# Reshaping a minibinder against a thermonuclease family protein

Our starting design was a minibinder of 91 residues that sat with its fourth and fifth helices, and the loop between them, against a thermonuclease family protein from Burkholderiales. Every structure and every effect on binding described here was computed by a model, not measured.

The target: MTKKAWLLAFLLSSAAYGEPCLVVGLADGDTVTARCGPPGAYRQVKVRLAEIDAPEKKQPFGHRSRQALADLCFRRSARLRVVTSDRYGRAVARVECGGVDANAEMVRRGMAWAYTKYQTDSRLTQLEAQARARGAGLWADRSPQPPWEWRQKARRR

The starting binder: MKIKISEEDLLKILEAIFPGEAFEKVKEWLKGEGKEAFKETLEKIRNSKDVDEAHTALFKLYSKIEQDIEFEDDDDEAFLYAEPALLAAIR

Predicted structure:
């Protein structure tokens, strides 16, 4: 790989991270579609909110969780801090909508679990504990089913 | 600002989001429990100050349809068809 190829890839990544985005769709409470880039050169980016795990759309509470993220982000200016890409081609990112840290706010409101195999932001775990103590959102239910258990059952079906 | 949109326009937007047999289920839903939600959405779009508010009202209707109707196929990206359909309807 030549230095030119590396520089081109780096520049494209920098432009995507520094450009304004608009949230134009949501699949569930941790997955959005963003339209990024300057007028005339828009790209659609499928974004997975890093370090949280929301109920799947068809899972109990899934529509409520998606609506909460929509209230924060839908048709709002967004800034992405991309951490990585996943095997589905999604940008895994912290997402700021209208100046609000959406990943953290979803957990704070009890709309998603603080979750990742390799969680690096202990603040999210603290926000979840606080949401549980308040009975916020998901935590009004004593035993809400986590999405990773829901997905395991979905694979068997 | 007022957006000029008819009942027929909103139906076309919903058909773009829920095509084919899914739209037949939507039409049945609109004759009953969805009737008020449709009327409220139409008025909210008409009274929206900009296109973003119109899209937000439409997203809420879309979400209610998904909650109230069980579809055989699940297309997590179906709502992405809403914007071009809405823009075509209000031009």
């Amino acid at each position: 790989m030549t230095k030119k190829a590396w520089l081109l890839a780096f520049l494209l990544s920098s432009a995507a991270y520094g450009e304004p985005c608009l949230v134009v769709g949501l699949a569930d409470g941790d997955t959005v579609t963003a339209r990024c880039g300057p007028p005339g050169a828009y790209r659609q980016v499928k974004v997975r909110l890093a370090e949280i795990d929301a109920p799947e759309k068809k899972q109990p509470f899934g529509h409520r969780s998606r609506q909460a993220l929509a209230d924060l982000c839908f048709r709002r200016s967004a800034r992405l801090r991309v951490v990585t890409s996943d095997r589905y081609g999604r940008a895994v990112a912290r997402v700021e909508c209208g100046g609000v840290d959406a990943n953290a706010e979803m957990v704070r409101r009890g709309m998603a679990w603080a979750y990742t195999k390799y969680q690096t932001d202990s603040r999210l775990t603290q926000l979840e504990a606080q949401a549980r103590a308040r009975g916020a959102g998901l935590w009004a239910d004593r035993s809400p089913q986590p999405p990773w258990e829901w997905r395991q059952k979905a694979r068997r079906r | 600002m007022k957006i000029k949109i008819s009942e027929e326009d909103l139906l076309k937007i919903l058909e773009a989001i829920f095509p084919g047999e899914a739209f037949e289920k939507v039409k049945e839903w609109l004759k009953g429990e969805g009737k008020e939600a449709f009327k409220e959405t139409l008025e909210k779009i008409r009274n929206s100050k900009d296109v973003d508010e119109a899209h937000t009202a439409l997203f809420k209707l879309y979400s209610k349809i998904e909650q109230d109707i069980e579809f055989e196929d699940d297309d997590d990206e179906a709502f992405l068809y809403a914007e071009p359909a809405l823009l075509a309807a209000i031009r």

Let's walk along the interface. At the beginning of helix 4, the binder's D52 formed a salt bridge with target R75, and its H55 lay against target F74 and R75. A turn later, binder F59 nestled among the target's L26, R66, A70 and F74. Then the helix became more polar: binder S63 hydrogen-bonded to target R66, binder E66 paired with target K57 and R66, and binder Q67 rested on target H63.

The binder's acidic loop continued the theme, with D74 and D76 pairing with target K57, and E77 with target K46. On helix 5, binder F79 met target F74, binder L80 covered target V24 and T33, and binder E83 formed salt bridges with target R35 and R75.

Each trial made replacements in the binder and was compared with the best design so far.

## 1. K60H+E83Y

We begin with K60H+E83Y, which ranked far worse than the starting design. Binder K60, on helix 4, had only grazed target Q67 and D71, whereas E83, on helix 5, had paired with target R35 and R75. The variant could not be placed reliably on the target, so it offered no new contacts to inspect.

Tyrosine lacks the negative charge that suits those arginines, which made E83Y the likelier culprit, although the replacements were not tested apart. Neither was kept.

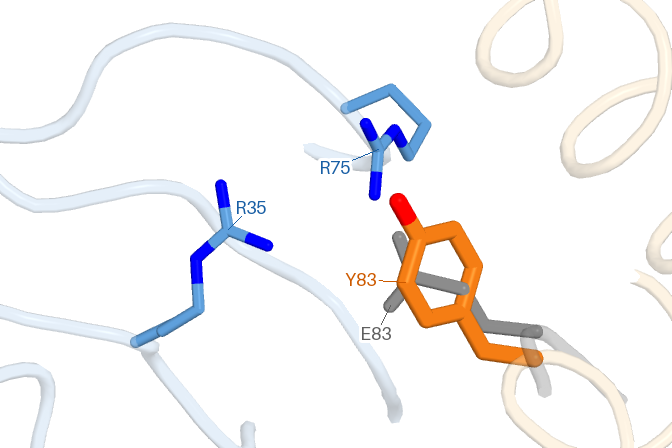
Binder replacement E83Y beside target R35 and R75, with the old side chain in gray, the new one in orange and target residues in blue. Here and below, any dashes link polar atoms that lie close in one sampled model; the text goes by what most predictions agree on, which may be fewer bonds.

## 2. H55F+F79G

With H55F+F79G, predicted binding was greatly reduced. Binder H55 and F79 had approached target F74 from helices 4 and 5, with H55 also touching target R75, and the variant had no dependable binding position.

Phenylalanine preserves a ring at position 55, but glycine removes the whole side chain at 79 and tends to destabilize a helix. That was a plausible cause, though this trial alone could not assign blame. The starting design stayed.

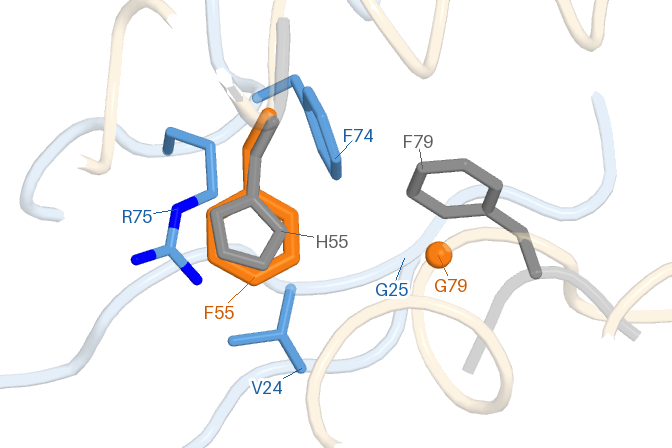
Binder replacements H55F+F79G with target V24, G25, F74 and R75.

## 3. E66Y

The single replacement E66Y ranked far lower and was dropped. From helix 4, the binder's glutamate had lain along target K57 and formed salt bridges with it and with target R66. With tyrosine there, the modelled complex became uncertain.

Here the loss belonged to one position. A compact, negative group suits a spot between a lysine and an arginine, and a bulky, neutral ring presumably could not stand in for it.

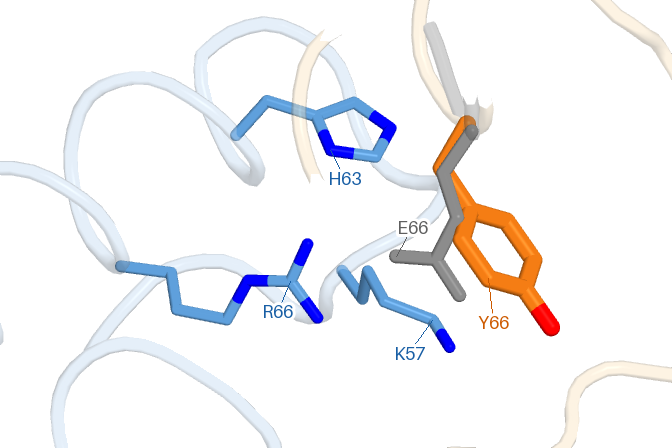
Binder replacement E66Y, laid onto the earlier design's pose, with target K57, H63 and R66.

## 4. F59L+F79W

Next came F59L+F79W, predicted to be very harmful. Binder F59 had filled the space among target L26, R66, A70 and F74, while binder F79 leaned on that same F74. No trustworthy arrangement emerged for the variant.

Notice that both positions remained hydrophobic, which suggested that shape mattered too. Leucine may have left a gap, tryptophan may have crowded its neighbours, or both. The pair was discarded.

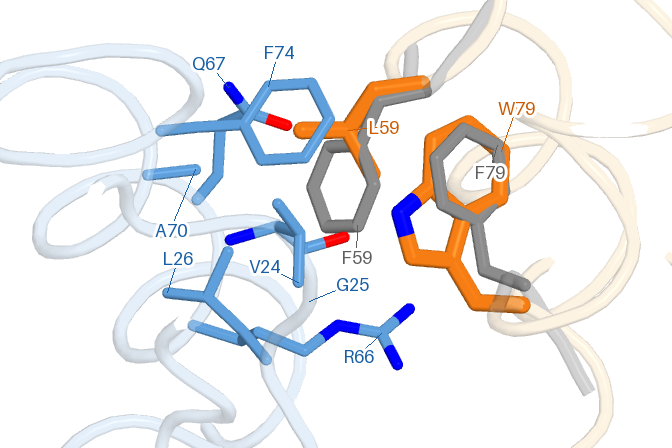
Binder replacements F59L+F79W, overlaid on the earlier design's pose, with target residues including L26, R66, A70 and F74.

## 5. I90L

I90L left predicted binding essentially unchanged. This binder position lay farther along helix 5, and neither isoleucine nor leucine made lasting contact with the target. Exchanging similar hydrophobic side chains away from the contact surface probably gave the target little to notice. The starting design remained the best design so far.

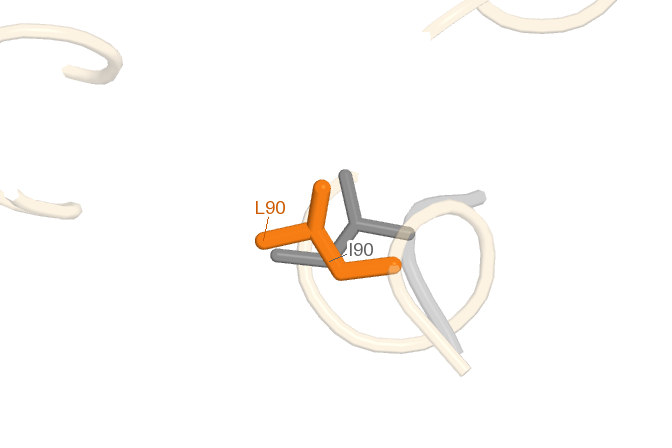
Binder replacement I90L, with no target residue near enough to be drawn.

## 6. D52W+H55W

The variant D52W+H55W ranked much worse. On helix 4, binder D52 had paired with target R75, and binder H55 had rested against target F74 and R75. Where the variant would sit was left unresolved.

These replacements removed a negative charge beside an arginine and put the largest side chain on neighbouring helical turns. Lost attraction or added bulk could each have explained the result, and neither replacement went forward.

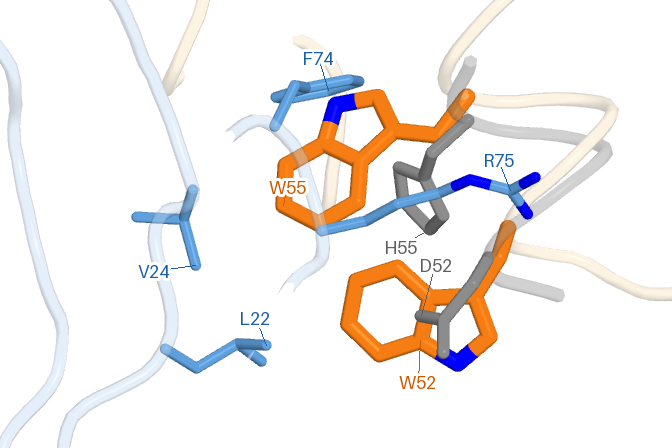
Binder replacements D52W+H55W with target L22, V24, F74 and R75.

## 7. F59V+E66D

Predicted binding was sharply reduced by F59V+E66D. Binder F59 had occupied the patch around target L26 and F74, and binder E66 had reached target K57 and R66. The variant found no convincing fit.

Both helix 4 side chains became shorter. Valine covers much less surface than phenylalanine, aspartate keeps the charge with less reach, and neither is especially comfortable in a helix. Any of these could have contributed. The starting design was retained.

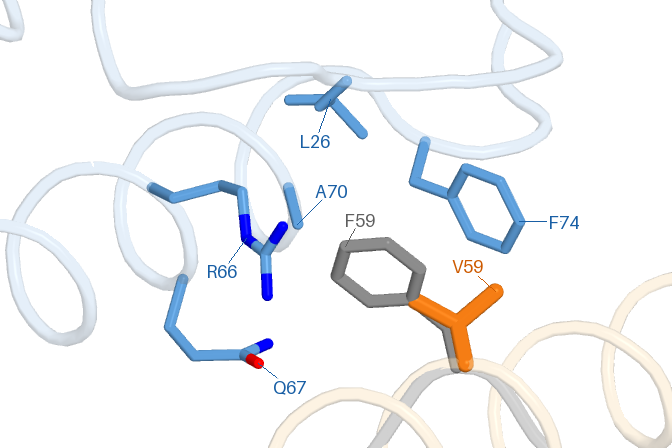
Binder replacement F59V, laid onto the earlier design's pose, with target L26, R66, Q67, A70 and F74.

## 8. Y62D

Y62D ranked about level with the starting design and was not adopted. The binder's tyrosine, on helix 4, had only brushed target K57 and R66, whereas the aspartate formed a salt bridge with R66.

But look at what happened nearby. Binder E66 lost its own bridge to that arginine, and binder D74 let go of target K57 and K58. Binder H55 gained a hydrogen bond to target R75, while binder D76 came close to the like charges of target D28 and E56. The gains and losses apparently cancelled.

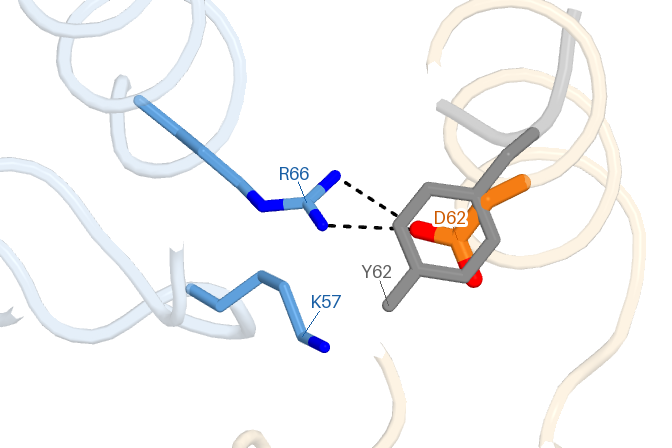
Binder replacement Y62D with target K57 and R66.

## 9. Y62Q

At the same position, Y62Q ranked far lower and was set aside. The original tyrosine had made only glancing contact with target K57 and R66, yet the glutamine variant could not be positioned with any certainty.

Perhaps tyrosine supplied some support that aspartate's charge could make up for and neutral glutamine could not. The contacts themselves did not explain so large a drop.

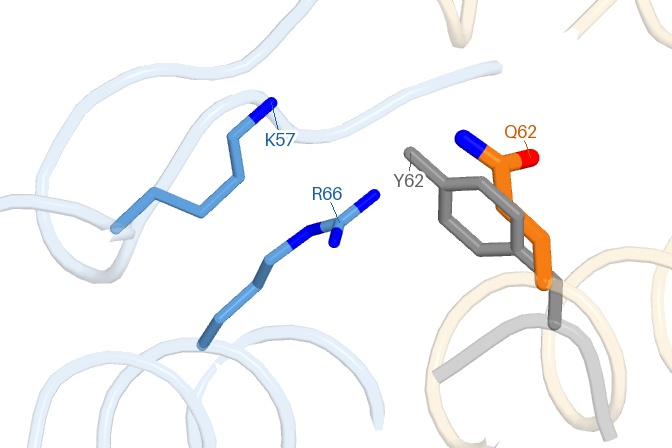
Binder replacement Y62Q with target K57 and R66.

## 10. H55F

On its own, H55F improved predicted binding. Like the histidine before it, this helix 4 phenylalanine lay against target F74 and R75. Elsewhere, binder D74 stopped touching target K58.

Since position 55 kept its partners, the benefit probably came from a less polar side chain against the target's aromatic ring and the hydrocarbon stretch of its arginine. The result also pointed to F79G as the source of the harm in trial 2. The H55F variant became the best design so far.

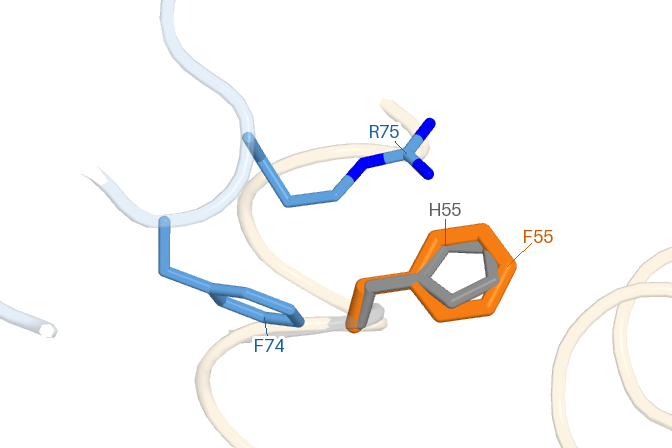
Binder replacement H55F with target F74 and R75.

## 11. F55M+E70D

Built on that design, F55M+E70D ranked higher still. Binder M55 maintained the contact with target F74 and R75. In the binder's loop, E70 had lacked a regular partner, whereas D70 formed a salt bridge with target K58.

Methionine is hydrophobic and flexible, so it may have moulded to the surface better than a rigid ring. The shorter acid may also have suited the loop. Because the replacements arrived together, neither could claim the credit, and both were carried forward.

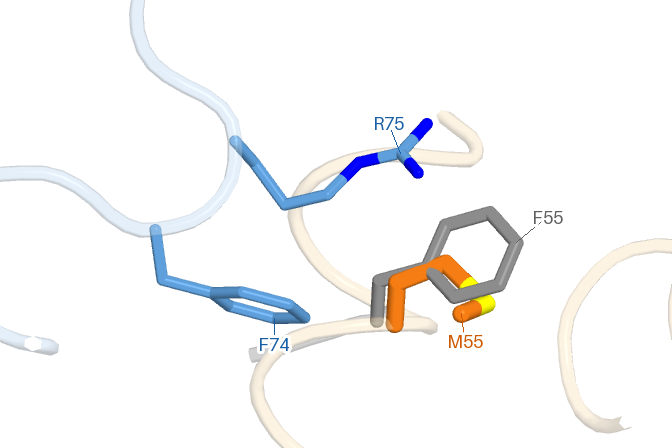
Binder replacement F55M with target F74 and R75.

## 12. D70M

D70M was predicted to be harmless, ranking about the same as the best design so far. The binder's salt bridge to target K58 disappeared, and the uncharged methionine found no persistent contact in its place.

That bridge therefore seemed to contribute little, as often happens with charge pairs exposed to water. This hinted that M55 mattered in the previous trial, without proving it. D70 stayed.

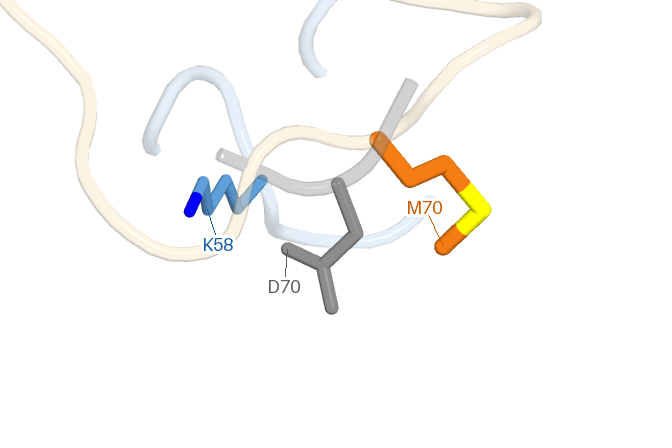
Binder replacement D70M with target K58.

## 13. D74F

With D74F, the ranking hardly moved. The binder's loop aspartate had paired with target K57, while the phenylalanine did not settle against the target at all.

Compare trial 3, where exchanging binder E66 for an aromatic residue was very costly. Both acids had reached target K57, but the one in the loop appeared dispensable, perhaps because E66 still served that lysine. D74F was not kept.

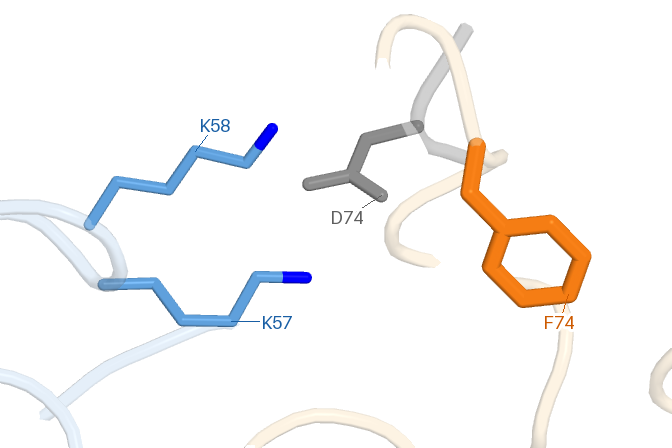
Binder replacement D74F with target K57 and K58.

## 14. T56Y+K60Q

Predicted binding was about unchanged after T56Y+K60Q. On helix 4, binder T56 had only skimmed target F74 and R75, whereas Y56 pressed against F74 and hydrogen-bonded to target Q67 and D71. Binder Q60 turned the lysine's faint contact with target Q67 into a hydrogen bond.

So a richer set of contacts did not raise the ranking. One possible reason is that polar groups must give up bonds to water before bonding to each other. Neither replacement was carried forward.

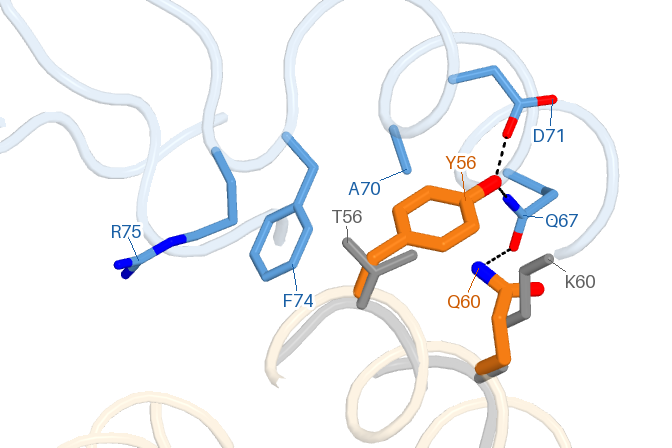
Binder replacements T56Y+K60Q with target Q67, A70, D71, F74 and R75.

## 15. Y81K

Y81K ranked better and became the best design so far. Neither the tyrosine nor the lysine at this position on the binder's helix 5 consistently touched the target, so direct contacts did not explain the gain. Lysine favors helices and may have steadied the segment carrying binder F79, L80 and E83, but that remained a guess.

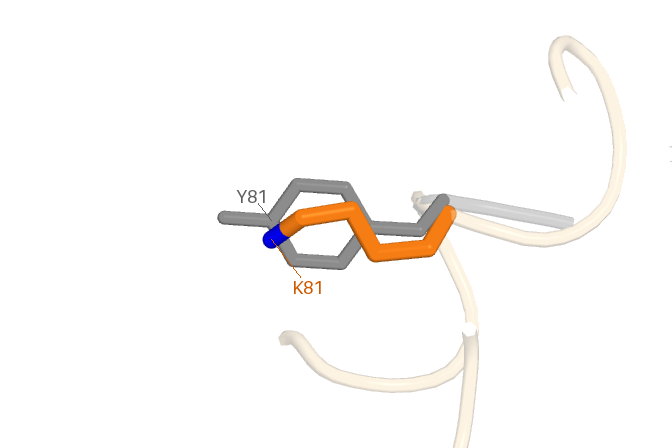
Binder replacement Y81K, with no target residue close enough to be drawn.

## The final design and what the target wants

The best design overall came from trial 15: MKIKISEEDLLKILEAIFPGEAFEKVKEWLKGEGKEAFKETLEKIRNSKDVDEAMTALFKLYSKIEQDIDFEDDDDEAFLKAEPALLAAIR

It differed from the start by H55M+E70D+Y81K and ranked far better, with a confidently predicted interface. The main contacts of both helices were preserved. In the loop, the backbone of binder F71 hydrogen-bonded to target K58, while the salt bridge from binder D70 was no longer among the contacts.

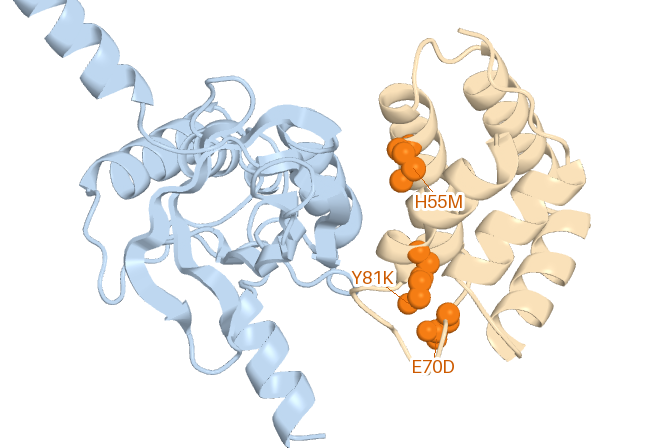
The whole final complex, with the target in pale blue, the binder in pale orange and the side chains that differ from the start as orange spheres.

So what did this target want? The predictions favored a well-fitted hydrophobic group around target F74: phenylalanine at binder positions 59 and 79, and methionine or phenylalanine over histidine at 55. Around it, they favored acids facing the target's basic residues, most clearly binder E66 against target K57 and R66. Binder D52 and E83, near target R75, fitted that pattern, although they, like F59 and F79, were only changed alongside other positions. Binder S63, Q67 and L80 also held their contacts but were never varied.

Extra hydrogen bonds from binder positions 56 and 60 brought no clear predicted gain, and the loop charges at 70 and 74 could each be spared. The predictions argued against glutamine at 62, against combinations that shrank or enlarged the central phenylalanines, and against trading the interface acids on the binder's helices for bulky aromatic rings.